Designing a minibinder for the HPr family phosphocarrier protein of Eubacteriales

Target sequence: MIKTQVDLRNHNIIGRERAALIASTASRFQSTLTLERDGIVLNLKSMIGLLSQTIPKDGQIWVVADGVDEKDATEAVMKVLQL

Starting binder: GKDKEVVDKLFDVMAEKLDKPVRKFRKPAGKKEDALKIAKYLYRLLRRFLHRADRLRRKFKDSKEAKEYLDIFRRILKNDIEDIRRMFRRVKNQ

Structure prediction before any mutation:
Amino acid sequence: MIKTQVDLRNHNIIGRERAALIASTASRFQSTLTLERDGIVLNLKSMIGLLSQTIPKDGQIWVVADGVDEKDATEAVMKVLQL
Amino acid sequence: GKDKEVVDKLFDVMAEKLDKPVRKFRKPAGKKEDALKIAKYLYRLLRRFLHRADRLRRKFKDSKEAKEYLDIFRRILKNDIEDIRRMFRRVKNQ
């Protein structure tokens, strides 16, 4: 399991196009992939999850990857989250 | 390839159709019955896209690339269906 802090203050709204890119990128990997903040857990492989949430501009947000490809999964998801 | 373009278009249509209903569902001031109606609509919509993805996977059975893209799309749909089922249960049990 890898937990990596991510700063999304400059990427505060996940629109349809970003949600699609994030979900398709995450879904290439076997690992579970979530975005976590204060007990809220978003599945990065789910368009419903990504579109249903507004990411706060402040606070600690974590990418959590758990699986055989968790290193590659983390790298790929971090890139698309910070676009 | 042309196979990837077909899958990309299907994904784009799905994403477009999800956007507005999902945003309506998350509004906290909405009525319980309206939230349940939206969740049922999203569930049926996702099931239709999953069925179409399955048909396209059979149609493109000889294309490794198309099957890979469709498996990614199907994985997203399955995760979406599970999320909408959780959301429905949460609202129903309020």
């Amino acid at each position: 399991m890898i937990k990596t802090q991510v700063d999304l203050r400059n990427h505060n709204i996940i629109g349809r196009e970003r949600a699609a890119l994030i979900a398709s990128t995450a879904s290439r990997f076997q690992s579970t992939l979530t975005l976590e903040r204060d007990g809220i857990v978003l599945n990065l492989k789910s368009m419903i999850g990504l579109l249903s949430q507004t990411i706060p501009k402040d606070g600690q947000i974590w990418v959590v990857a758990d699986g055989v490809d968790e290193k590659d999964a983390t790298e790929a998801v971090m890139k698309v989250l910070q676009l | 390839g042309k196979d990837k373009e077909v899958v990309d278009k299907l994904f784009d249509v799905m994403a477009e159709k999800l956007d507005k209903p999902v945003r309506k569902f998350r509004k906290p001031a909405g009525k319980k019955e309206d939230a349940l109606k939206i969740a049922k609509y999203l569930y049926r919509l996702l099931r239709r896209f999953l069925h179409r993805a399955d048909r396209l996977r059979r149609k493109f059975k000889d294309s490794k690339e198309a099957k890979e893209y469709l498996d990614i799309f199907r994985r997203i749909l399955k995760n979406d269906i599970e999320d909408i089922r959780r959301m429905f249960r949460r609202v129903k049990n309020q």

The complexes described here are computer models, so every binding outcome is a prediction and not a measurement.

Trial 1. What does Val22Phe + Leu42Phe + Leu46Ala + Asp83Asn do to the starting binder?

Result: Predicted binding is far weaker, and the start remains the running best. Before mutation, binder Val22 in helix 1 rests on target Leu51 and Ser52. Leu46 and, faintly, Leu42 in helix 2 reach target Ile48, while Asp83 in helix 3 hydrogen-bonds to target Ser46. The variant cannot be placed reliably, so crowding by the new rings is only a guess.

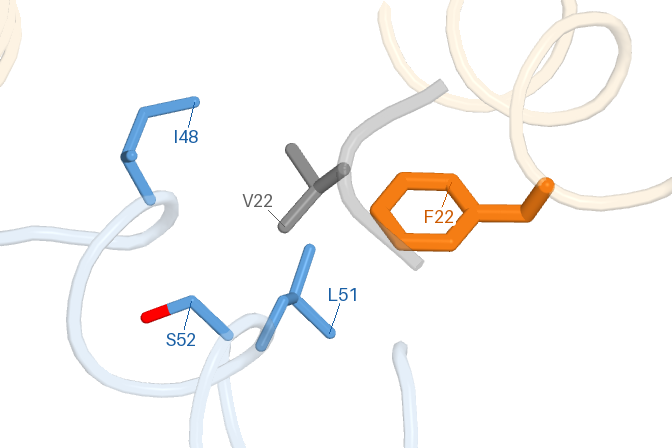
Val22Phe is overlaid on the earlier pose, with the old side chain gray, the new one orange, and target Ile48, Leu51 and Ser52 blue. Throughout, dashed lines are the polar contacts of just the one model drawn; only those that persist from model to model count as bonds in the text.

Trial 2. How does Asp71Arg + Met87Arg fare?

Result: The pair is expected to help and becomes the running best. Both sit in helix 3. Binder Arg87 keeps methionine's packing against target Ile48 and adds a hydrogen bond to target Ser52, a double role that suits a long chain with a polar tip. Arg71 grazes target Ser27 and Arg28, where aspartate had no lasting contact. Either mutation could supply the gain.

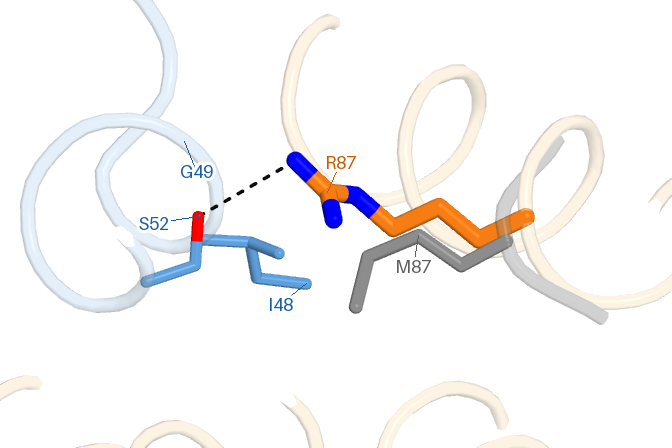
Met87Arg is shown with target Ile48, Gly49 and Ser52.

Trial 3. What follows from Lys9Arg + Asp19Ala?

Result: Predicted binding falls sharply. Binder Asp19 in helix 1 packs against target Arg16 and forms a salt bridge with it, whereas alanine only brushes target Leu51. Position 9 stays off the interface, so losing both interactions with target Arg16 is the likelier cause.

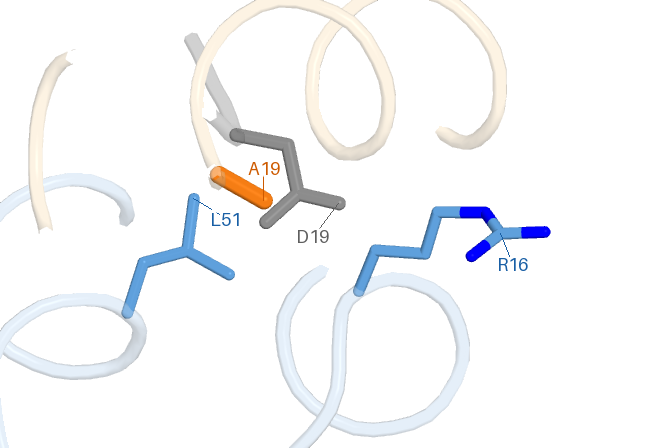
Asp19Ala is shown with target Arg16 and Leu51.

Trial 4. What is the effect of Arg23Gln + Arg26Tyr + Asp80Asn + Asp83Glu?

Result: The set is predicted to be severely damaging. In the running best, binder Arg23 and Arg26 hydrogen-bond to target loops at Ile14 and Thr54. Binder Asp80 and Asp83 both bond to target Ser46, and Asp80 also to the backbone of target Met47 and Ile48. Such a network probably depends on charge and exact reach, but no trustworthy pose emerges to show what gives way.

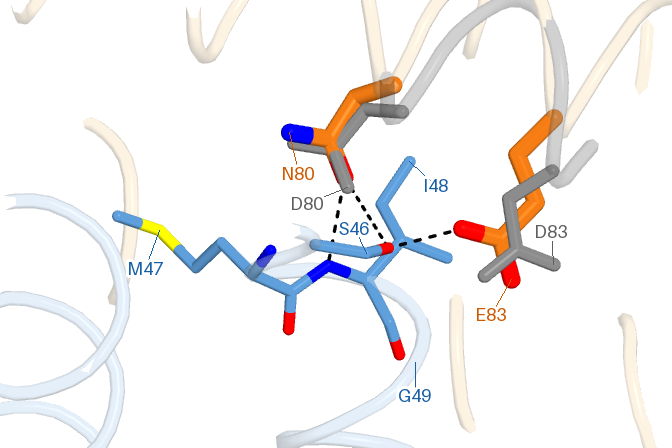
Asp80Asn + Asp83Glu is shown with target Ser46, Met47, Ile48 and Gly49.

Trial 5. How does Asp19Tyr + Arg26Tyr + Asn79Ala + Asp83Ile compare with the running best?

Result: Predicted binding is much weaker. Binder Tyr19 lies against target Gly15, Arg16 and Leu51 but cannot form the salt bridge, and Tyr26 retains only target Ser52. Ala79 and Ile83 give up hydrogen bonds to target Asn43 and Ser46, and the binder shifts. The new packing apparently cannot replace so many polar links.

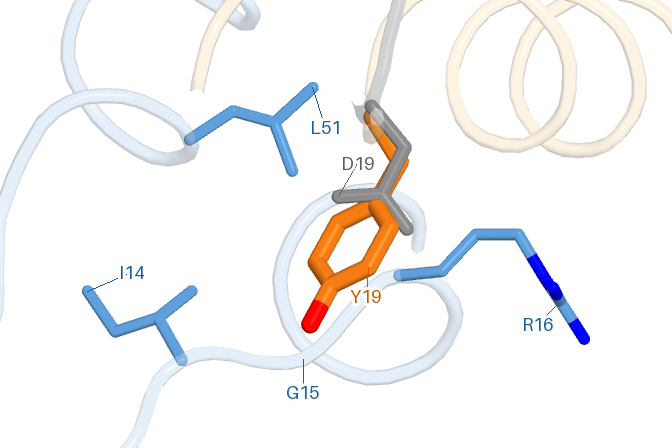
Asp19Tyr is shown with target Ile14, Gly15, Arg16 and Leu51.

Trial 6. What happens with Glu16Arg + Leu18Thr + Asp80Asn + Arg87Glu?

Result: These mutations are expected to hurt badly. The model settles on no dependable arrangement. Binder position 16, which lay against target Arg16, now shares its positive charge, and Leu18, near target Met47 and Leu51, turns polar. Asp80 and Arg87, both hydrogen-bonded beside target Ile48, are replaced too, leaving several suspects.

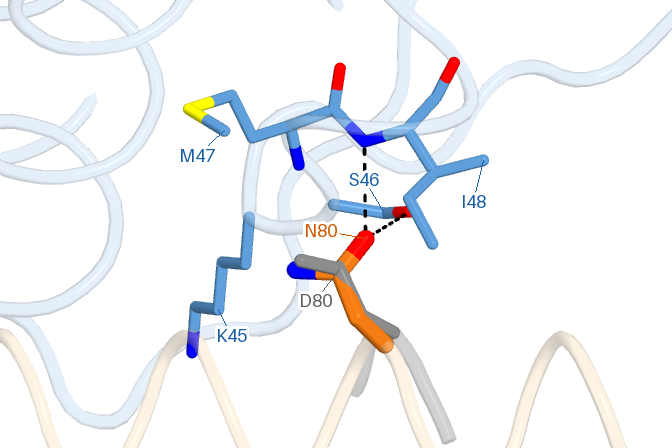
Asp80Asn is shown with target Lys45, Ser46, Met47 and Ile48.

Trial 7. What does Phe11Met + Ala15Asp + Glu16Asp + Leu46Met do?

Result: Predicted binding is weaker. Binder Met11 loses the ring's contact with target Ala20, and Met46 the light touch on target Ile48. Asp15 still meets target Arg16, but the shortened Asp16 does not, and the unchanged Asp19 loses its salt bridge. An extra acid nearby evidently need not improve charge pairing.

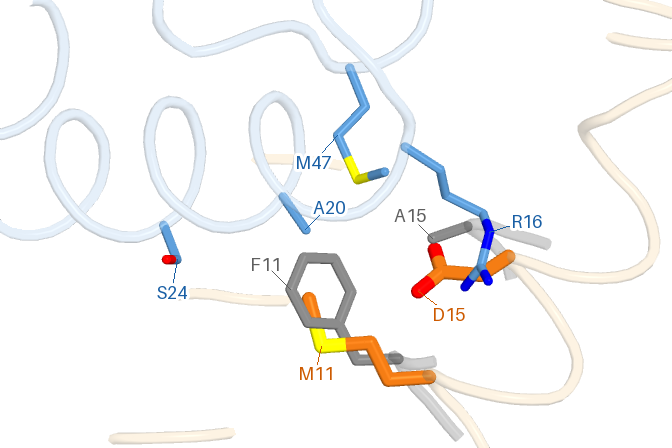
Ala15Asp + Phe11Met is shown with target Arg16, Ala20, Ser24 and Met47.

Trial 8. How does Phe11His + Arg23Ser + Arg75Lys + Ile76Glu turn out?

Result: A large loss of binding is predicted. Binder His11 still reaches target Ala20, and Lys75 reproduces arginine's contacts, but Ser23 drops the bond to the backbone of target Ile14. Glu76 puts a charge against nonpolar target Ala23 and Met47 while losing isoleucine's packing on target Ser24 and Ser27, plausibly a costly exchange.

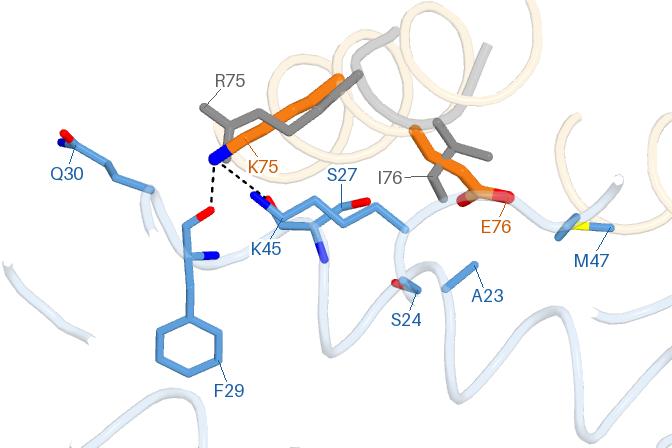
Arg75Lys + Ile76Glu is shown with target Ala23, Ser24, Ser27, Phe29, Lys45 and Met47.

Trial 9. What comes of Phe11Tyr + Met14Tyr + Arg75Thr + Arg85Thr?

Result: The combination is predicted to be advantageous and becomes the running best. Binder Tyr11 keeps the packing on target Ala20, adds a hydrogen bond to its backbone and reaches target Ser24. Tyr14 settles on target Met47, which methionine only skimmed. Thr75 sacrifices backbone bonds to target Ser27 and Phe29 but removes a positive charge near target Lys45, while position 85 makes no steady contact. Fuller packing and less repulsion may both contribute.

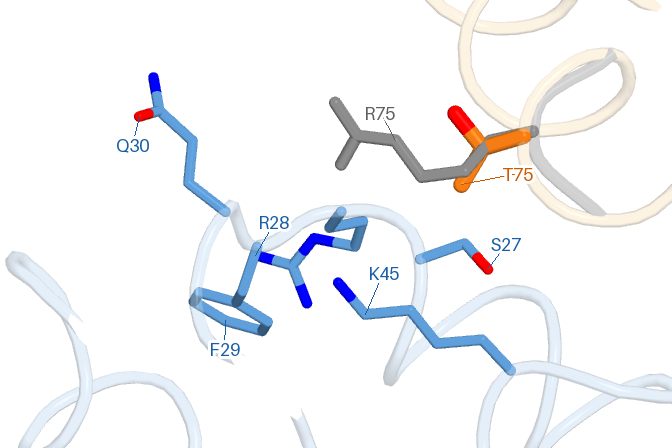
Arg75Thr is shown with target Ser27, Arg28, Phe29, Gln30 and Lys45.

Trial 10. How does Glu16Leu + Leu18Ala + Ile76Gln + Asp80Glu affect the new running best?

Result: Predicted binding drops steeply, with no credible pose. Binder Glu16 hardly meets the target, but Leu18 and Ile76 both cover target Met47, and Asp80 bonds to its backbone. Thinning that nonpolar cover or lengthening the acid could each be responsible.

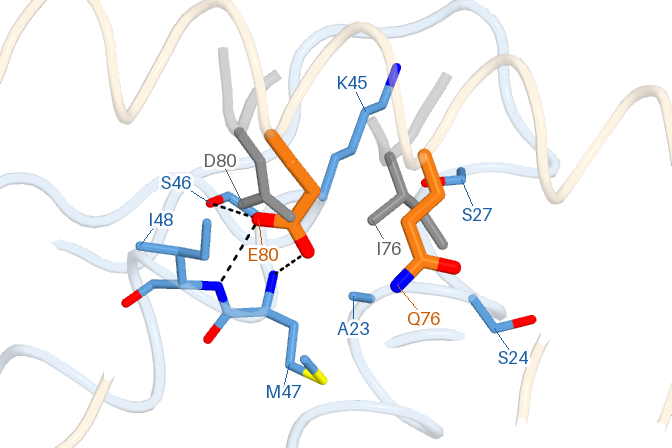
Asp80Glu + Ile76Gln is shown with target Ala23, Ser24, Ser27, Ser46, Met47 and Ile48.

Trial 11. What is the effect of Asp19Leu + Val22Ala + Leu46Val + Arg71Asn?

Result: The set is predicted to be tolerated, leaving the running best in place. Binder Leu19 loses the salt bridge yet still packs against target Arg16, unlike the earlier alanine, so the charge pair appears dispensable here. Ala22 keeps only target Leu51, Val46 stays marginal, and Asn71 loses a bond to the backbone of target Arg28. New packing of binder Phe25 and Leu42 on target Ile48 may compensate.

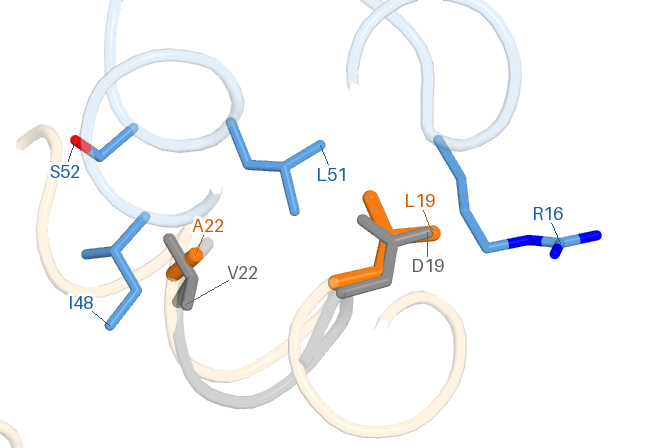
Val22Ala + Asp19Leu is shown with target Arg16, Ile48, Leu51 and Ser52.

Trial 12. What does Ala15Pro + Arg26Gln do?

Result: Predicted binding is about the same, and the pair is not kept. Binder Pro15 touches target Arg16 as alanine does. Gln26 trades packing on target Gln53 for a hydrogen bond to the backbone of target Ser52, perhaps offsetting binder Tyr11's lost hold on target Ala20.

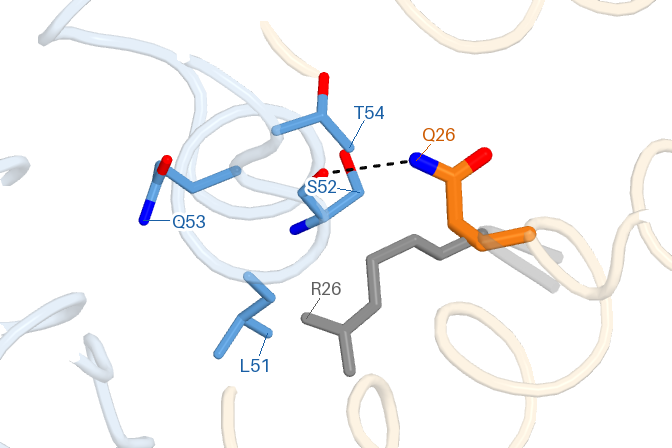
Arg26Gln is shown with target Leu51, Ser52, Gln53 and Thr54.

Trial 13. How does Leu18Asp + Arg26Lys fare?

Result: The pair is expected to hurt greatly. Binder Leu18 lies against target Met47, Ile48 and Leu51, and Arg26 against target Ser52 and Gln53. Neither replacement holds a contact, and the binder moves. A charge facing that hydrophobic patch is the more likely problem.

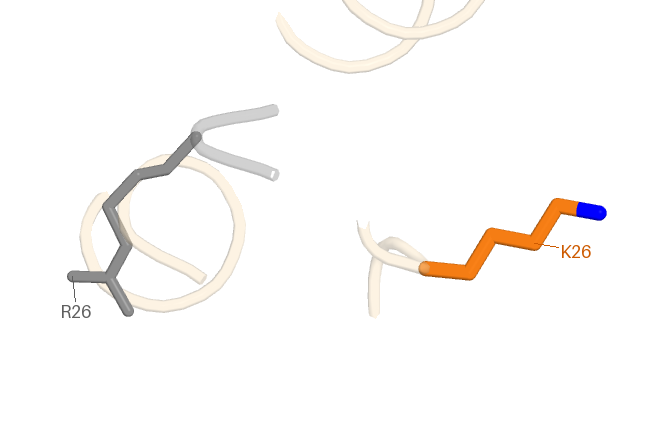
Arg26Lys is shown with the old binder overlaid on the new pose and no target residue near enough to draw.

Trial 14. What follows from Leu46Phe + Ile72Thr + Asn79Asp + Arg87Glu?

Result: Predicted binding is far weaker. Binder Phe46 gains packing on target Ile48, and Asp79 preserves asparagine's contacts, including the bond to target Asn43. However, Thr72 no longer reaches target Arg28, and Glu87 leaves target Ile48 and Ser52. Losses at both ends of the helix 3 contact strip may outweigh the gain.

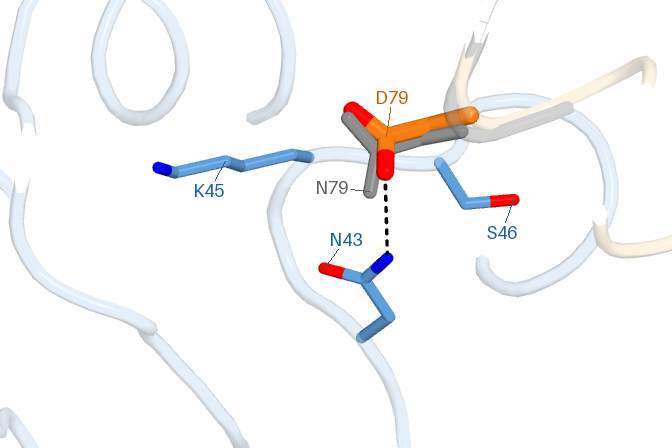
Asn79Asp is shown with target Asn43, Lys45 and Ser46.

Trial 15. What happens with Tyr14Pro + Arg26Lys?

Result: These mutations are predicted to be highly damaging. Binder position 14 exchanges packing on target Met47 for a backbone hydrogen bond to target Arg16, and Lys26 keeps only target Ser52. Binder Tyr11 also leaves target Ala20 and Ser24, suggesting that proline here distorts helix 1.

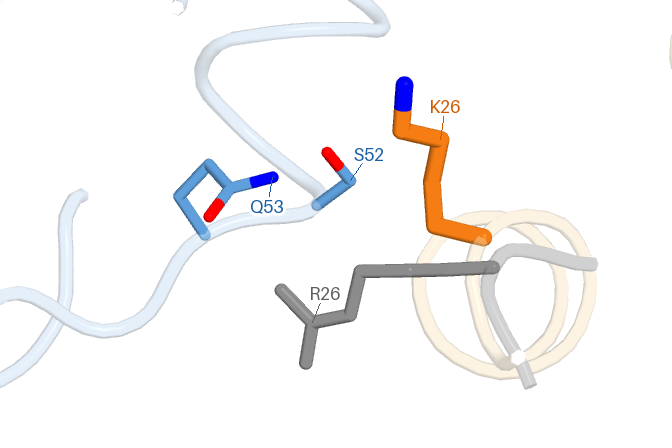
Arg26Lys is shown near target Ser52 and Gln53, with the old binder overlaid on the new pose.

Trial 16. How does Arg23Ala + Arg26Lys + Lys78Leu + Asn79Ser turn out?

Result: The set is expected to hurt. Binder Ala23 loses faint contacts around target Arg16, Lys26 misses target Gln53, and the shorter Ser79 forfeits the bond to target Asn43. Position 78 stays clear of the target. Binder Tyr11 again slips off target Ala20, so several small losses may add up.

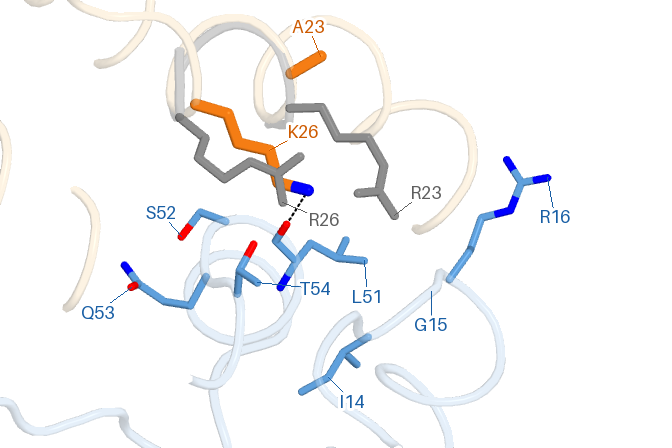
Arg26Lys + Arg23Ala is shown with target Ile14, Arg16, Leu51, Ser52, Gln53 and Thr54.

Trial 17. What is the effect of Tyr11His + Arg87Ala?

Result: Predicted binding is weaker. Binder His11 still packs on target Ala20 but lacks tyrosine's hydrogen bond and its contact with target Ser24. Ala87 reaches neither target Ile48 nor Ser52. Both replacements seem too short, though their shares cannot be separated.

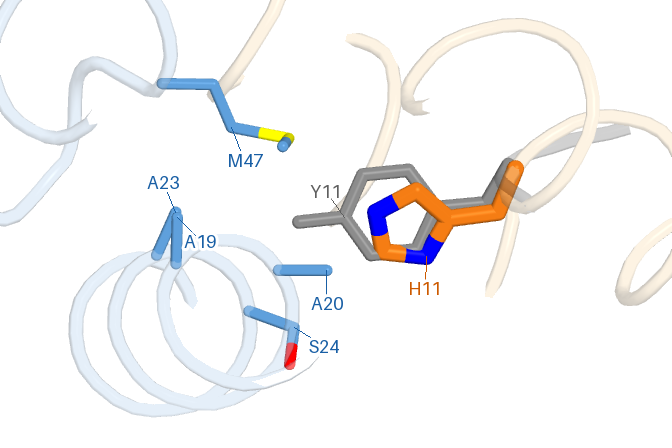
Tyr11His is shown with target Ala19, Ala20, Ala23, Ser24 and Met47.

The best design overall comes from trial 9 and carries Phe11Tyr + Met14Tyr + Asp71Arg + Arg75Thr + Arg85Thr + Met87Arg. Its interface is modelled with confidence, and it is predicted to bind more strongly than the start.

Final binder: GKDKEVVDKLYDVYAEKLDKPVRKFRKPAGKKEDALKIAKYLYRLLRRFLHRADRLRRKFKDSKEAKEYLRIFRTILKNDIEDITRRFRRVKNQ

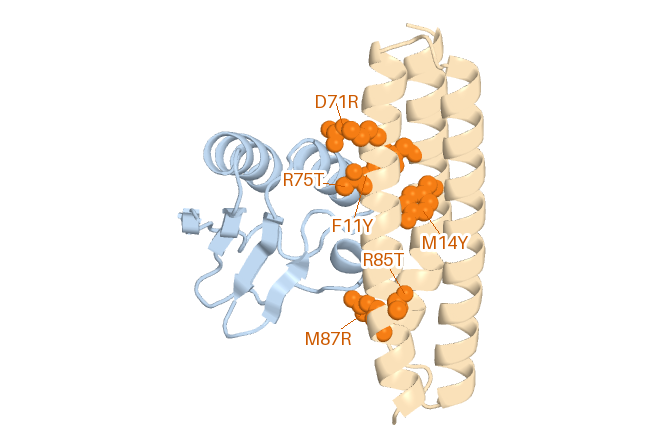
The final complex shows the target in pale blue, the binder in pale orange and the mutated side chains as orange spheres.

For this target, the predictions favor nonpolar cover from helices 1 and 3, bordered by hydrogen bonds. Binder Tyr14, Leu18 and Ile76 cover the patch formed by target Met47, Ile48 and Leu51, while Tyr11 and Ile72 lie along the target helix from Ala20 to Arg28. Short acids at binder positions 80 and 83 engage target Ser46, with Asp80 also bonding to the adjacent backbone. Asn79 supplies an amide for target Asn43, and Arg87 spans target Ile48 and Ser52.

The models allow more freedom elsewhere: leucine at binder position 19, alanine at 22 and glutamine at 26 all appear in tolerated combinations. They disfavor small or polar residues at 18, polar ones at 76, proline at 14, acid or alanine at 87, and replacing Asp80 or Asp83. Because mutations always came in groups, each of these preferences remains an inference.